Side-chain replacements in a minibinder against FliS

The target was the flagellar secretion chaperone FliS from Eubacteriales.

Target sequence: MGLANPYLQYQHNAVQSANPGDLVIMLFDGLIKYLKIAINAIEENDISNSNNALVRSQDIIDYLNNTLDMQFELSRNLSSLYDFMKGQLISANIKKETELVEEVLGLAAEMRDTWRQALQLAKTQE

Starting binder sequence: MFTLKSIFRKVYEEAGDGDDDSDDEEDDLEGYQGVFILQLAELIRGIVNYDSMAEYVERFFEDLADDGGDDDDDFDDDDDDDDDDDD

Predicted starting complex, target first:
């Protein structure tokens, strides 16, 4: 099966050249995409699609939480945020409420933007 | 309600040891965010497990494409000149 989708090949090249901070940003981008998929699926009453998208979103959050280096005190604060986000998505999946997903989407977008700013600072270090 | 503002403030207070003097009454979020960003930059410099993270990211985006995610999400406007070069 020739699934050599140029989009997938481009993303593979970006991942191979990315530093760790860039990878986290890419994960936030993916989280945002699944959250949007979940919102649309809930609005369409597509239970299977909404469940899949929310479970995928929770998997990303779990992964981000597991990558935290607890040497840094900031990691405890980030872990608390991730726990909150995951709990809201679990509730959203049970209740099929877009408002809870939209809350997490907003947090993810803010974190992505904040993370991008921090990445710029980290990259300027020689 | 759990917000990034509360996390920014908590990080600011931990960095300042609590003998903070100049509390802006406007609740200046930029100052709180600045401390958070500086600490986050240090965390980014300390990441050491990027190989497994890169593998996860690649698999994740393959799954996203298979799950019917939009292929042309605004992942930056990078591949814009190929198939829909209609002029």
């Amino acid at each position: 099966m020739g699934l050599a989708n140029p989009y997938l090949q481009y993303q593979h090249n970006a991942v191979q050249s990315a530093n760790p901070g860039d990878l986290v940003i890419m994960l936030f981008d993916g989280l945002i995409k699944y959250l949007k998929i979940a919102i649309n699926a809930i609005e369409e009453n597509d239970i299977s699609n909404s469940n899949n998208a929310l479970v995928r979103s929770q998997d990303i959050i779990d992964y981000l939480n597991n990558t935290l280096d607890m040497q840094f005190e900031l990691s405890r604060n980030l872990s608390s945020l991730y726990d909150f986000m995951k709990g809201q998505l679990i509730s959203a999946n049970i209740k099929k409420e877009t408002e809870l997903v939209e809350e997490v989407l907003g947090l993810a977008a803010e974190m992505r933007d904040t993370w991008r700013q921090a990445l710029q600072l980290a990259k300027t270090q020689e | 309600m759990f917000t990034l503002k509360s996390i920014f403030r908590k990080v600011y207070e931990e960095a300042g040891d609590g003998d903070d003097d100049s509390d802006d009454e406007e609740d200046d979020l930029e100052g709180y965010q600045g401390v958070f960003i500086l600490q986050l930059a240090e965390l980014i410099r300390g990441i050491v497990n990027y190989d497994s993270m890169a593998e996860y990211v690649e698999r994740f985006f393959e799954d996203l494409a298979d799950d019917g995610g939009d292929d042309d999400d605004d992942f930056d406007d990078d591949d814009d000149d190929d198939d829909d070069d209609d002029d």

Binding was never measured; all structures and effects described here were computed.

1. After the replacements Leu40Ile and Leu64Ile, the binder was predicted to bind more loosely. Leu40 had rested against target Leu74, Thr114, Trp115 and Ala118, and Leu64 against target Lys33 and Tyr34. The mutant could not be placed reliably. Isoleucine branches close to the backbone and may have fitted either helical site less well.

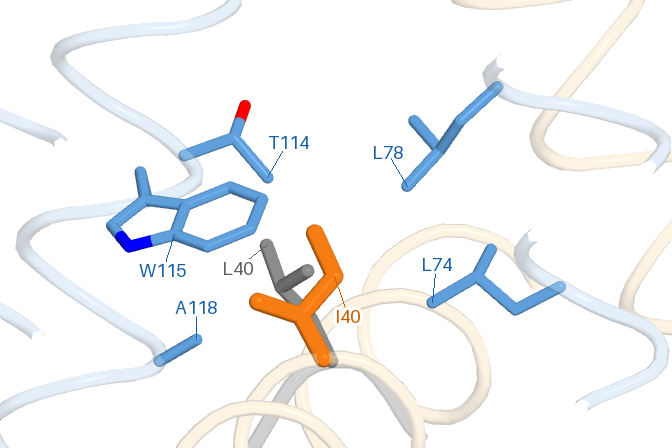
Leu40Ile near target Leu74, Thr114, Trp115 and Ala118, with the old side chain gray, the new one orange and target residues blue. Only one of the repeated predictions is pictured each time, with dashes for its possible hydrogen bonds; the text follows the consensus of the predictions, so the two can differ.

2. Glu14Gln was neutral for predicted binding and was not kept. Glutamine preserved the first helix's hydrogen bond to target Asn77 and removed a negative charge beside target Glu73, suggesting that this repulsion had cost little.

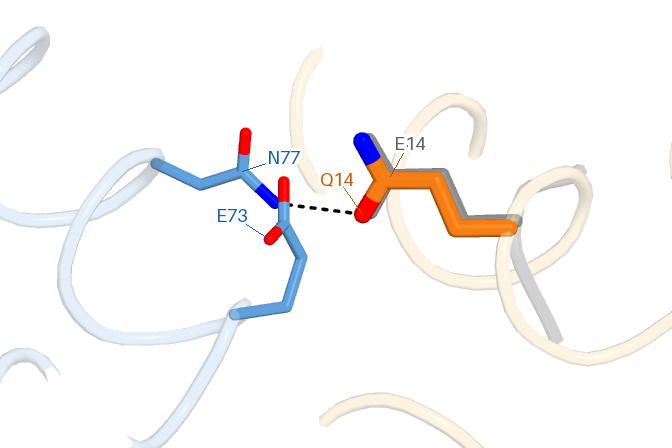
Glu14Gln beside target Glu73 and Asn77.

3. The mutant carrying Leu40Thr and Met53Phe had lower predicted affinity than the best design so far, still the starting sequence. Its position on the target was uncertain. Threonine shortened a well-packed side chain, while a rigid ring replaced the flexible methionine lying against target Leu23, Val24, Tyr63 and Thr67. Either could have been responsible.

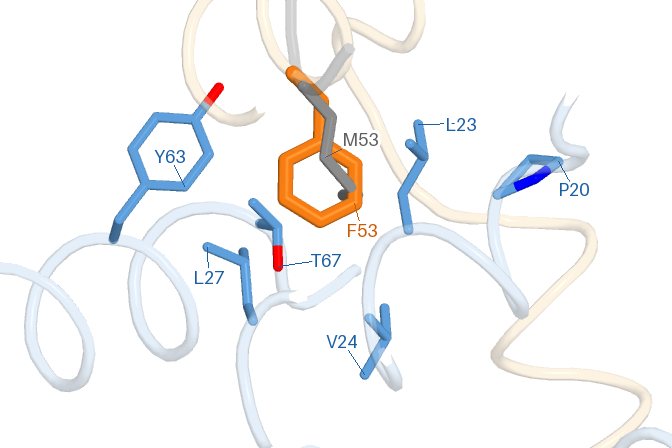
Met53Phe among target Leu23, Val24, Tyr63 and Thr67.

4. With Gly46Pro and Ile47Val, the binder was expected to bind less tightly, and no dependable complex emerged. Gly46, ending the second helix, had only grazed target Asp69 and Phe72, while Ile47 in the following loop had met target Pro20. Proline may have distorted the turn, or valine may have fallen short.

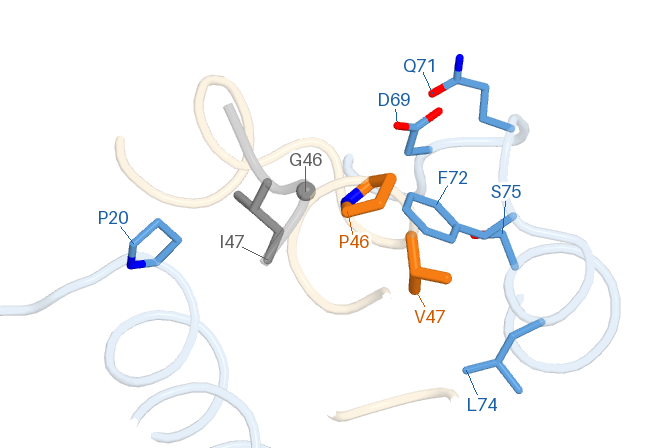
Gly46Pro and Ile47Val laid onto the earlier design's pose, near target Pro20, Asp69 and Phe72.

5. Phe36Asn with Leu43Ile was a predicted loss for binding and left the binder's placement unresolved. In the second helix, Phe36 had covered target Leu74, Leu78, Met111 and Thr114, and Leu43 had touched target Phe72. A small polar amide plausibly suited the first, largely hydrophobic patch poorly, although its effect was not isolated.

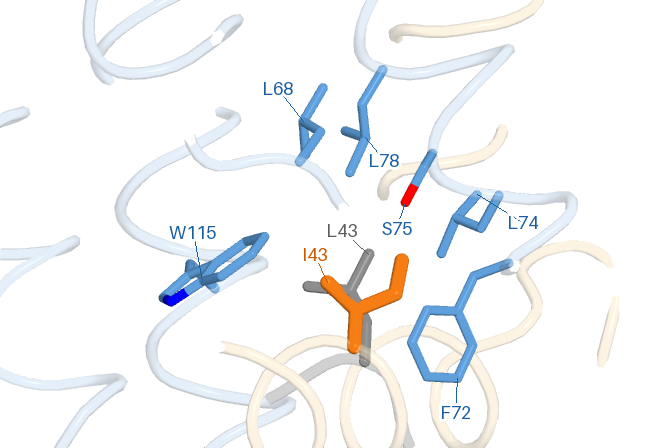
Leu43Ile near target Leu68, Phe72 and Leu74.

6. For Lys10Arg, Leu40Ile, Leu43Met and Asp73Val together, computed affinity was lower. Lys10 had hydrogen-bonded to target Asn77, and Asp73 had formed a salt bridge with target Lys33 that valine could not make. No trustworthy structure showed the new contacts. All three mutants altering Leu40 had now fared worse, though each carried other replacements.

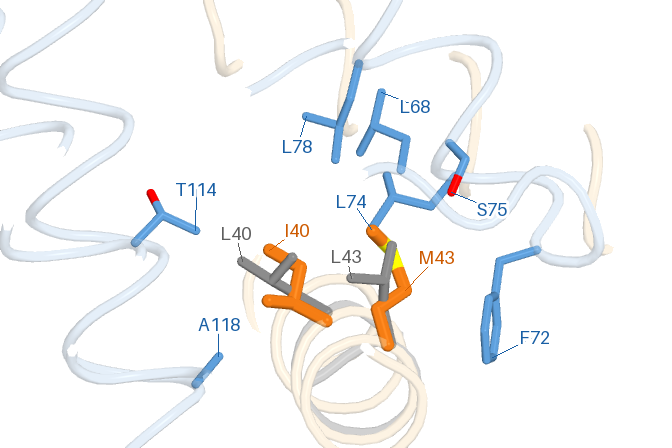
Leu40Ile and Leu43Met near target Phe72, Leu74, Thr114 and Ala118.

7. After Leu4Met, Glu14Gln, Ala54Leu and Phe61Tyr, the binder was predicted to bind more tightly, and this mutant became the best design so far. In the third helix, Tyr61 stayed against target Met26, lost target Gln11 and added hydrogen bonds to the backbone of target Met26 and Gly30, which phenylalanine, lacking a hydroxyl, could not offer. Met4 exchanged target Met111 for Leu107 while retaining Glu110. Leu54 kept the contact with target Leu23, and Gln14 the bond to target Asn77. The new hydrogen bonds were a plausible but unproven source of the gain.

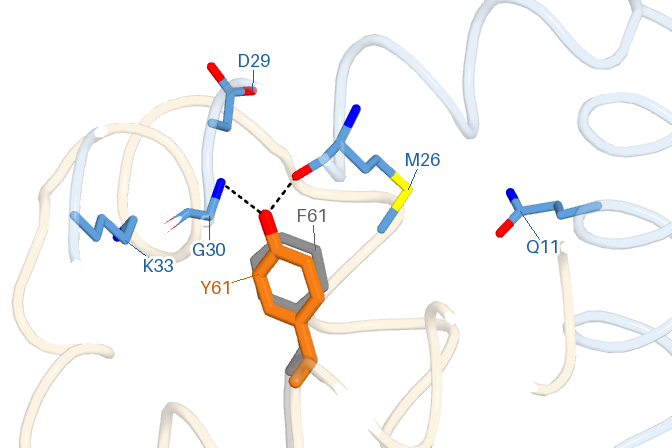
Phe61Tyr beside target Gln11, Met26 and Gly30.

8. Leu43Tyr with Phe60Val was a gain for predicted binding, and both were carried forward. Leu43 had reached only target Phe72, whereas tyrosine also lay against target Trp115 and Asp69 and hydrogen-bonded to the latter's backbone. A long ring with a polar tip appeared to suit this junction of loop and helix. The smaller Val60 kept target Ile60 but gave up target Gly30 and Tyr34. Elsewhere, binder Tyr56 gained a hydrogen bond to the backbone of target Asp59, while binder Phe36 and Gln39 lost target Leu78 and Leu74, respectively. The two replacements were not tested separately.

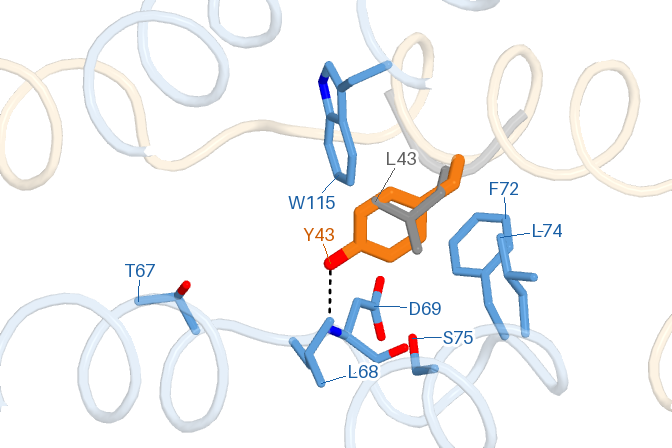
Leu43Tyr near target Asp69, Phe72 and Trp115.

9. The Ile7Leu and Val48Asn mutant showed higher computed affinity and became the best design so far. Residue 7 shifted from target Leu81 to Asn77, and loop residue 48 made no lasting target contact in either form. These contacts did not explain the gain. Leucine may have favored the first helix, or asparagine the loop.

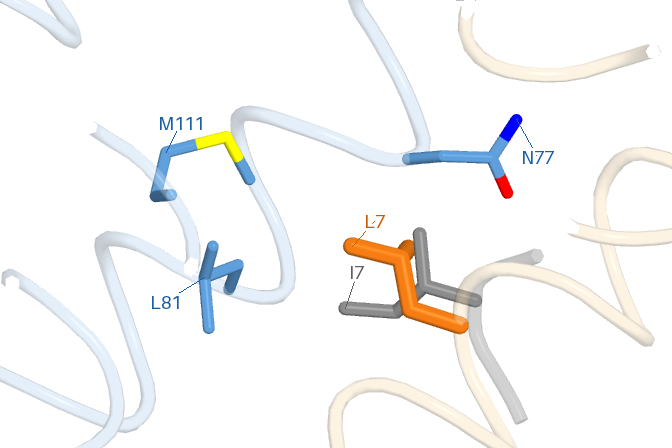
Ile7Leu near target Asn77 and Leu81.

10. After Arg45Leu, the binder was expected to bind more loosely, so arginine was retained. Late in the second helix, Arg45 had lain against target Ala122 and Gln125 and hydrogen-bonded to the latter. Leucine found no stable partner here, and binder Phe36 and Tyr43 lost packing against target Met111 and Asp69, respectively. These combined losses probably accounted for the decline.

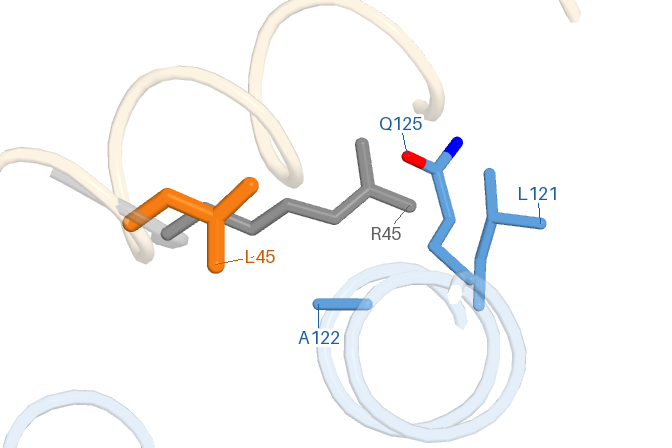
Arg45Leu near target Leu121, Ala122 and Gln125.

11. The combination of Ile37Thr, Glu42Ala, Leu54Met and Tyr56Trp was a modelled loss for binding and was set aside. Trp56 touched target Asp59, Ile60 and Tyr63, but lacked tyrosine's contact with target Leu27 and its hydrogen bond to the Asp59 backbone. Further along the third helix, binder Asp63, Leu64 and Asp67 all lost hydrogen bonds to target Tyr34, so the larger ring may have shifted that helix despite some new contacts nearby. Thr37 added target Leu121, while residues 42 and 54 kept their partners.

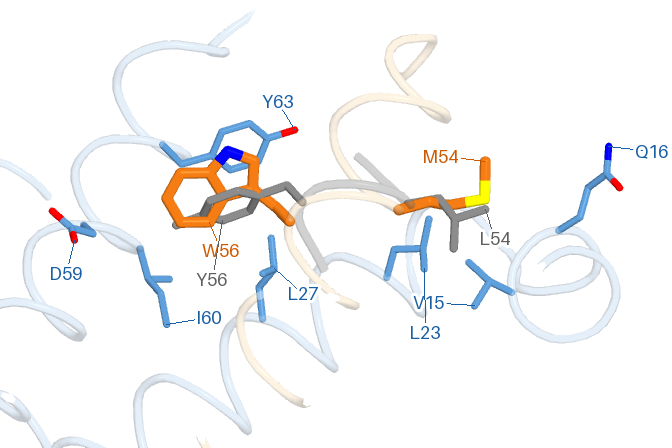
Tyr56Trp and Leu54Met near target Leu23, Leu27, Asp59, Ile60 and Tyr63.

12. With Ile44Val and Leu64Tyr, predicted affinity fell below that of the best design so far. Ile44 had spanned target Trp115, Ala118, Leu119 and Ala122, but the shorter valine reached only Trp115. Tyr64 kept leucine's contacts and added target Ile37, while binder Asp67 stopped packing against target Tyr34. An underfilled hydrophobic site at residue 44 seemed the likelier cause.

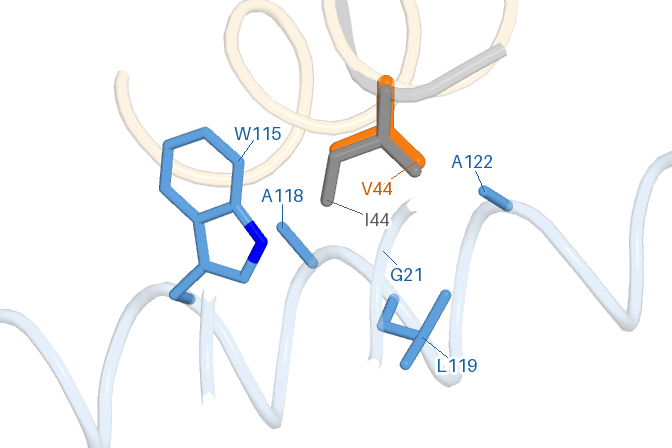
Ile44Val facing target Trp115, Ala118, Leu119 and Ala122.

13. After Met1Ser, the binder was predicted to bind more tightly, and the replacement was kept. The terminal methionine had brushed target Glu103, and serine only skimmed that residue and target Phe84. Such marginal contacts offered no clear explanation.

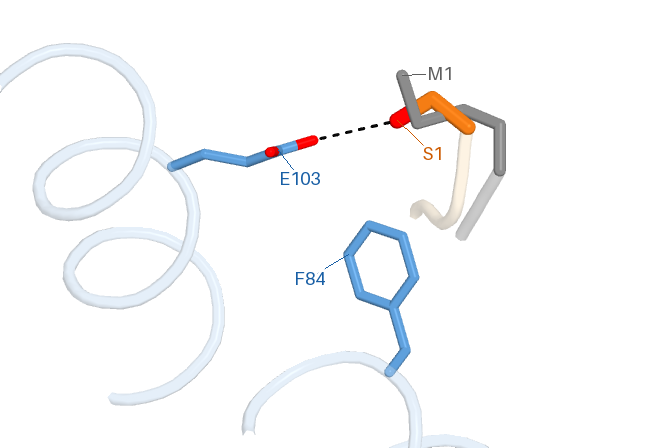
Met1Ser near target Phe84 and Glu103.

14. Met53Leu with Asp83Ala was computed to be binding-neutral, and neither was adopted. Leu53 preserved contacts with target Leu23, Val24 and Tyr63 and added Pro20, while binder Tyr50 lost target Asn19. This hydrophobic patch apparently accepted either side chain. Residue 83, in the acidic tail, had no persistent partner before or after.

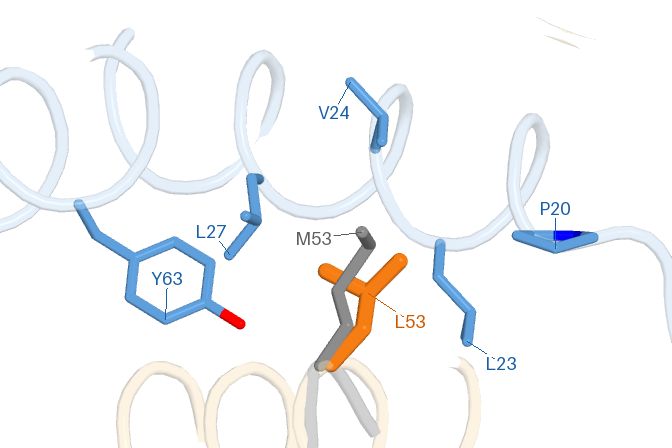
Met53Leu among target Pro20, Leu23, Val24 and Tyr63.

15. The mutant combining Ser1Leu, Ile44Met, Tyr56Ile and Leu64Gln had far lower predicted affinity than the best design so far. Ile56 retained target Tyr63 but lost Leu27 and the hydrogen bond to the Asp59 backbone. Polar Gln64 made only glancing contact with target Lys33 and Tyr34, where leucine had been well seated, and binder Tyr61 lost its bond to target Gly30. Met44 traded target Ala122 for Gly21, and Leu1 remained peripheral. Loosening along the third helix may have driven the decline, but no single replacement could be blamed.

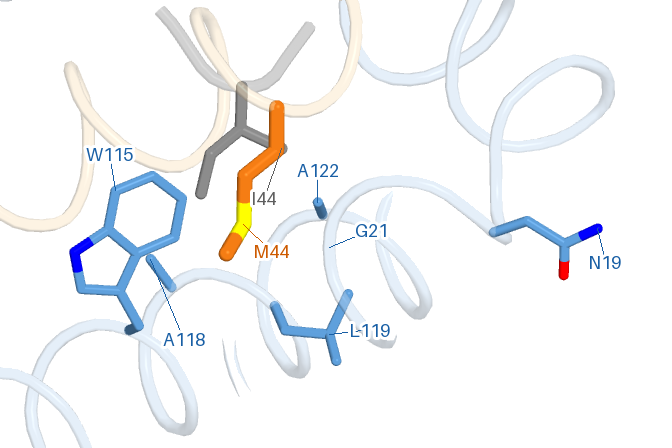
Ile44Met near target Gly21, Trp115, Ala118, Leu119 and Ala122.

16. After Arg45Leu and Met53Leu, the binder was expected to bind about as before, and neither was kept. Leu45 again lacked the hydrogen bond to target Gln125, but this time rested on target Ala122 and Glu126. Leu53 exchanged target Val24 for Pro20 and gained a backbone hydrogen bond to target Tyr63. The bond to Gln125 thus seemed dispensable when other contacts compensated.

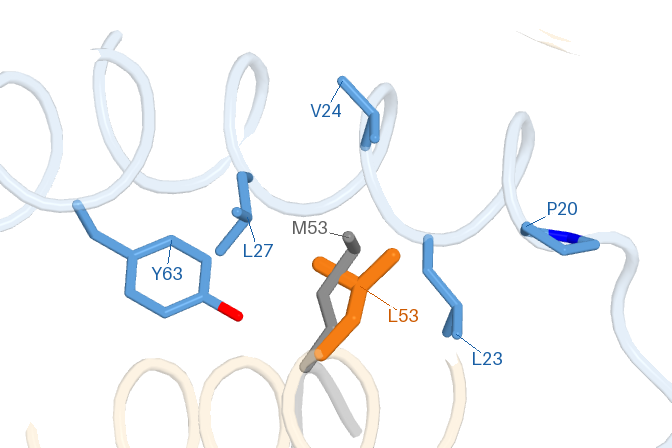
Met53Leu near target Pro20, Leu23, Val24 and Tyr63.

The best design overall was mutant 13, which carried Met1Ser, Leu4Met, Ile7Leu, Glu14Gln, Leu43Tyr, Val48Asn, Ala54Leu, Phe60Val and Phe61Tyr. It was predicted to bind far better than the starting design, with a confidently modelled interface.

Final binder sequence: SFTMKSLFRKVYEQAGDGDDDSDDEEDDLEGYQGVFILQLAEYIRGINNYDSMLEYVERVYEDLADDGGDDDDDFDDDDDDDDDDDD

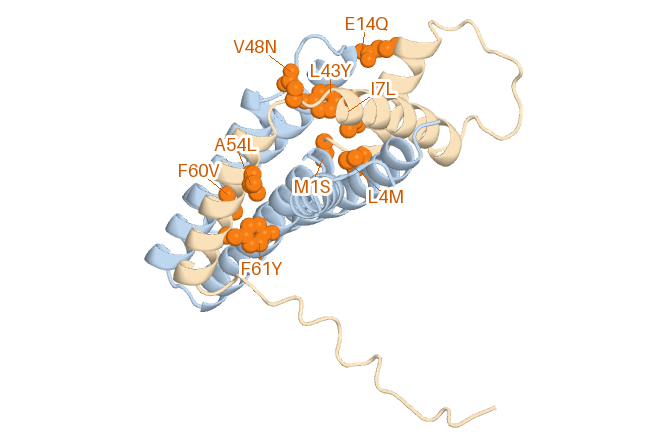
The final complex, with the target pale blue, the binder pale orange and side chains differing from the start as orange spheres.

The predictions favored two hydrophobic helical faces edged with hydrogen bonds. On the binder's second helix, Phe36, Leu40 and Ile44 covered the target surface formed by Leu74 and the stretch from Met111 to Ala122. Tyr43 reached the target's Asp69 backbone, and Arg45 was the safer choice opposite target Gln125. On the third helix, methionine or leucine at 53, with Leu54 and Val57, met target Leu23. Tyr56 and Tyr61 combined ring packing with hydrogen bonds to the target backbone, valine sufficed at 60, and Leu64, Asp63 and Asp67 engaged target Lys33, Tyr34 and Arg56 between them. At the amino end, the predictions favored Ser1 and accepted glutamate or glutamine at 14, facing target Asn77.

They disfavored mutants with smaller or polar residues at binder positions 36, 40 and 44, isoleucine at 40, proline at 46, or any tested replacement of Tyr56 or Leu64. Because these replacements all came in combinations, each caution remained an inference.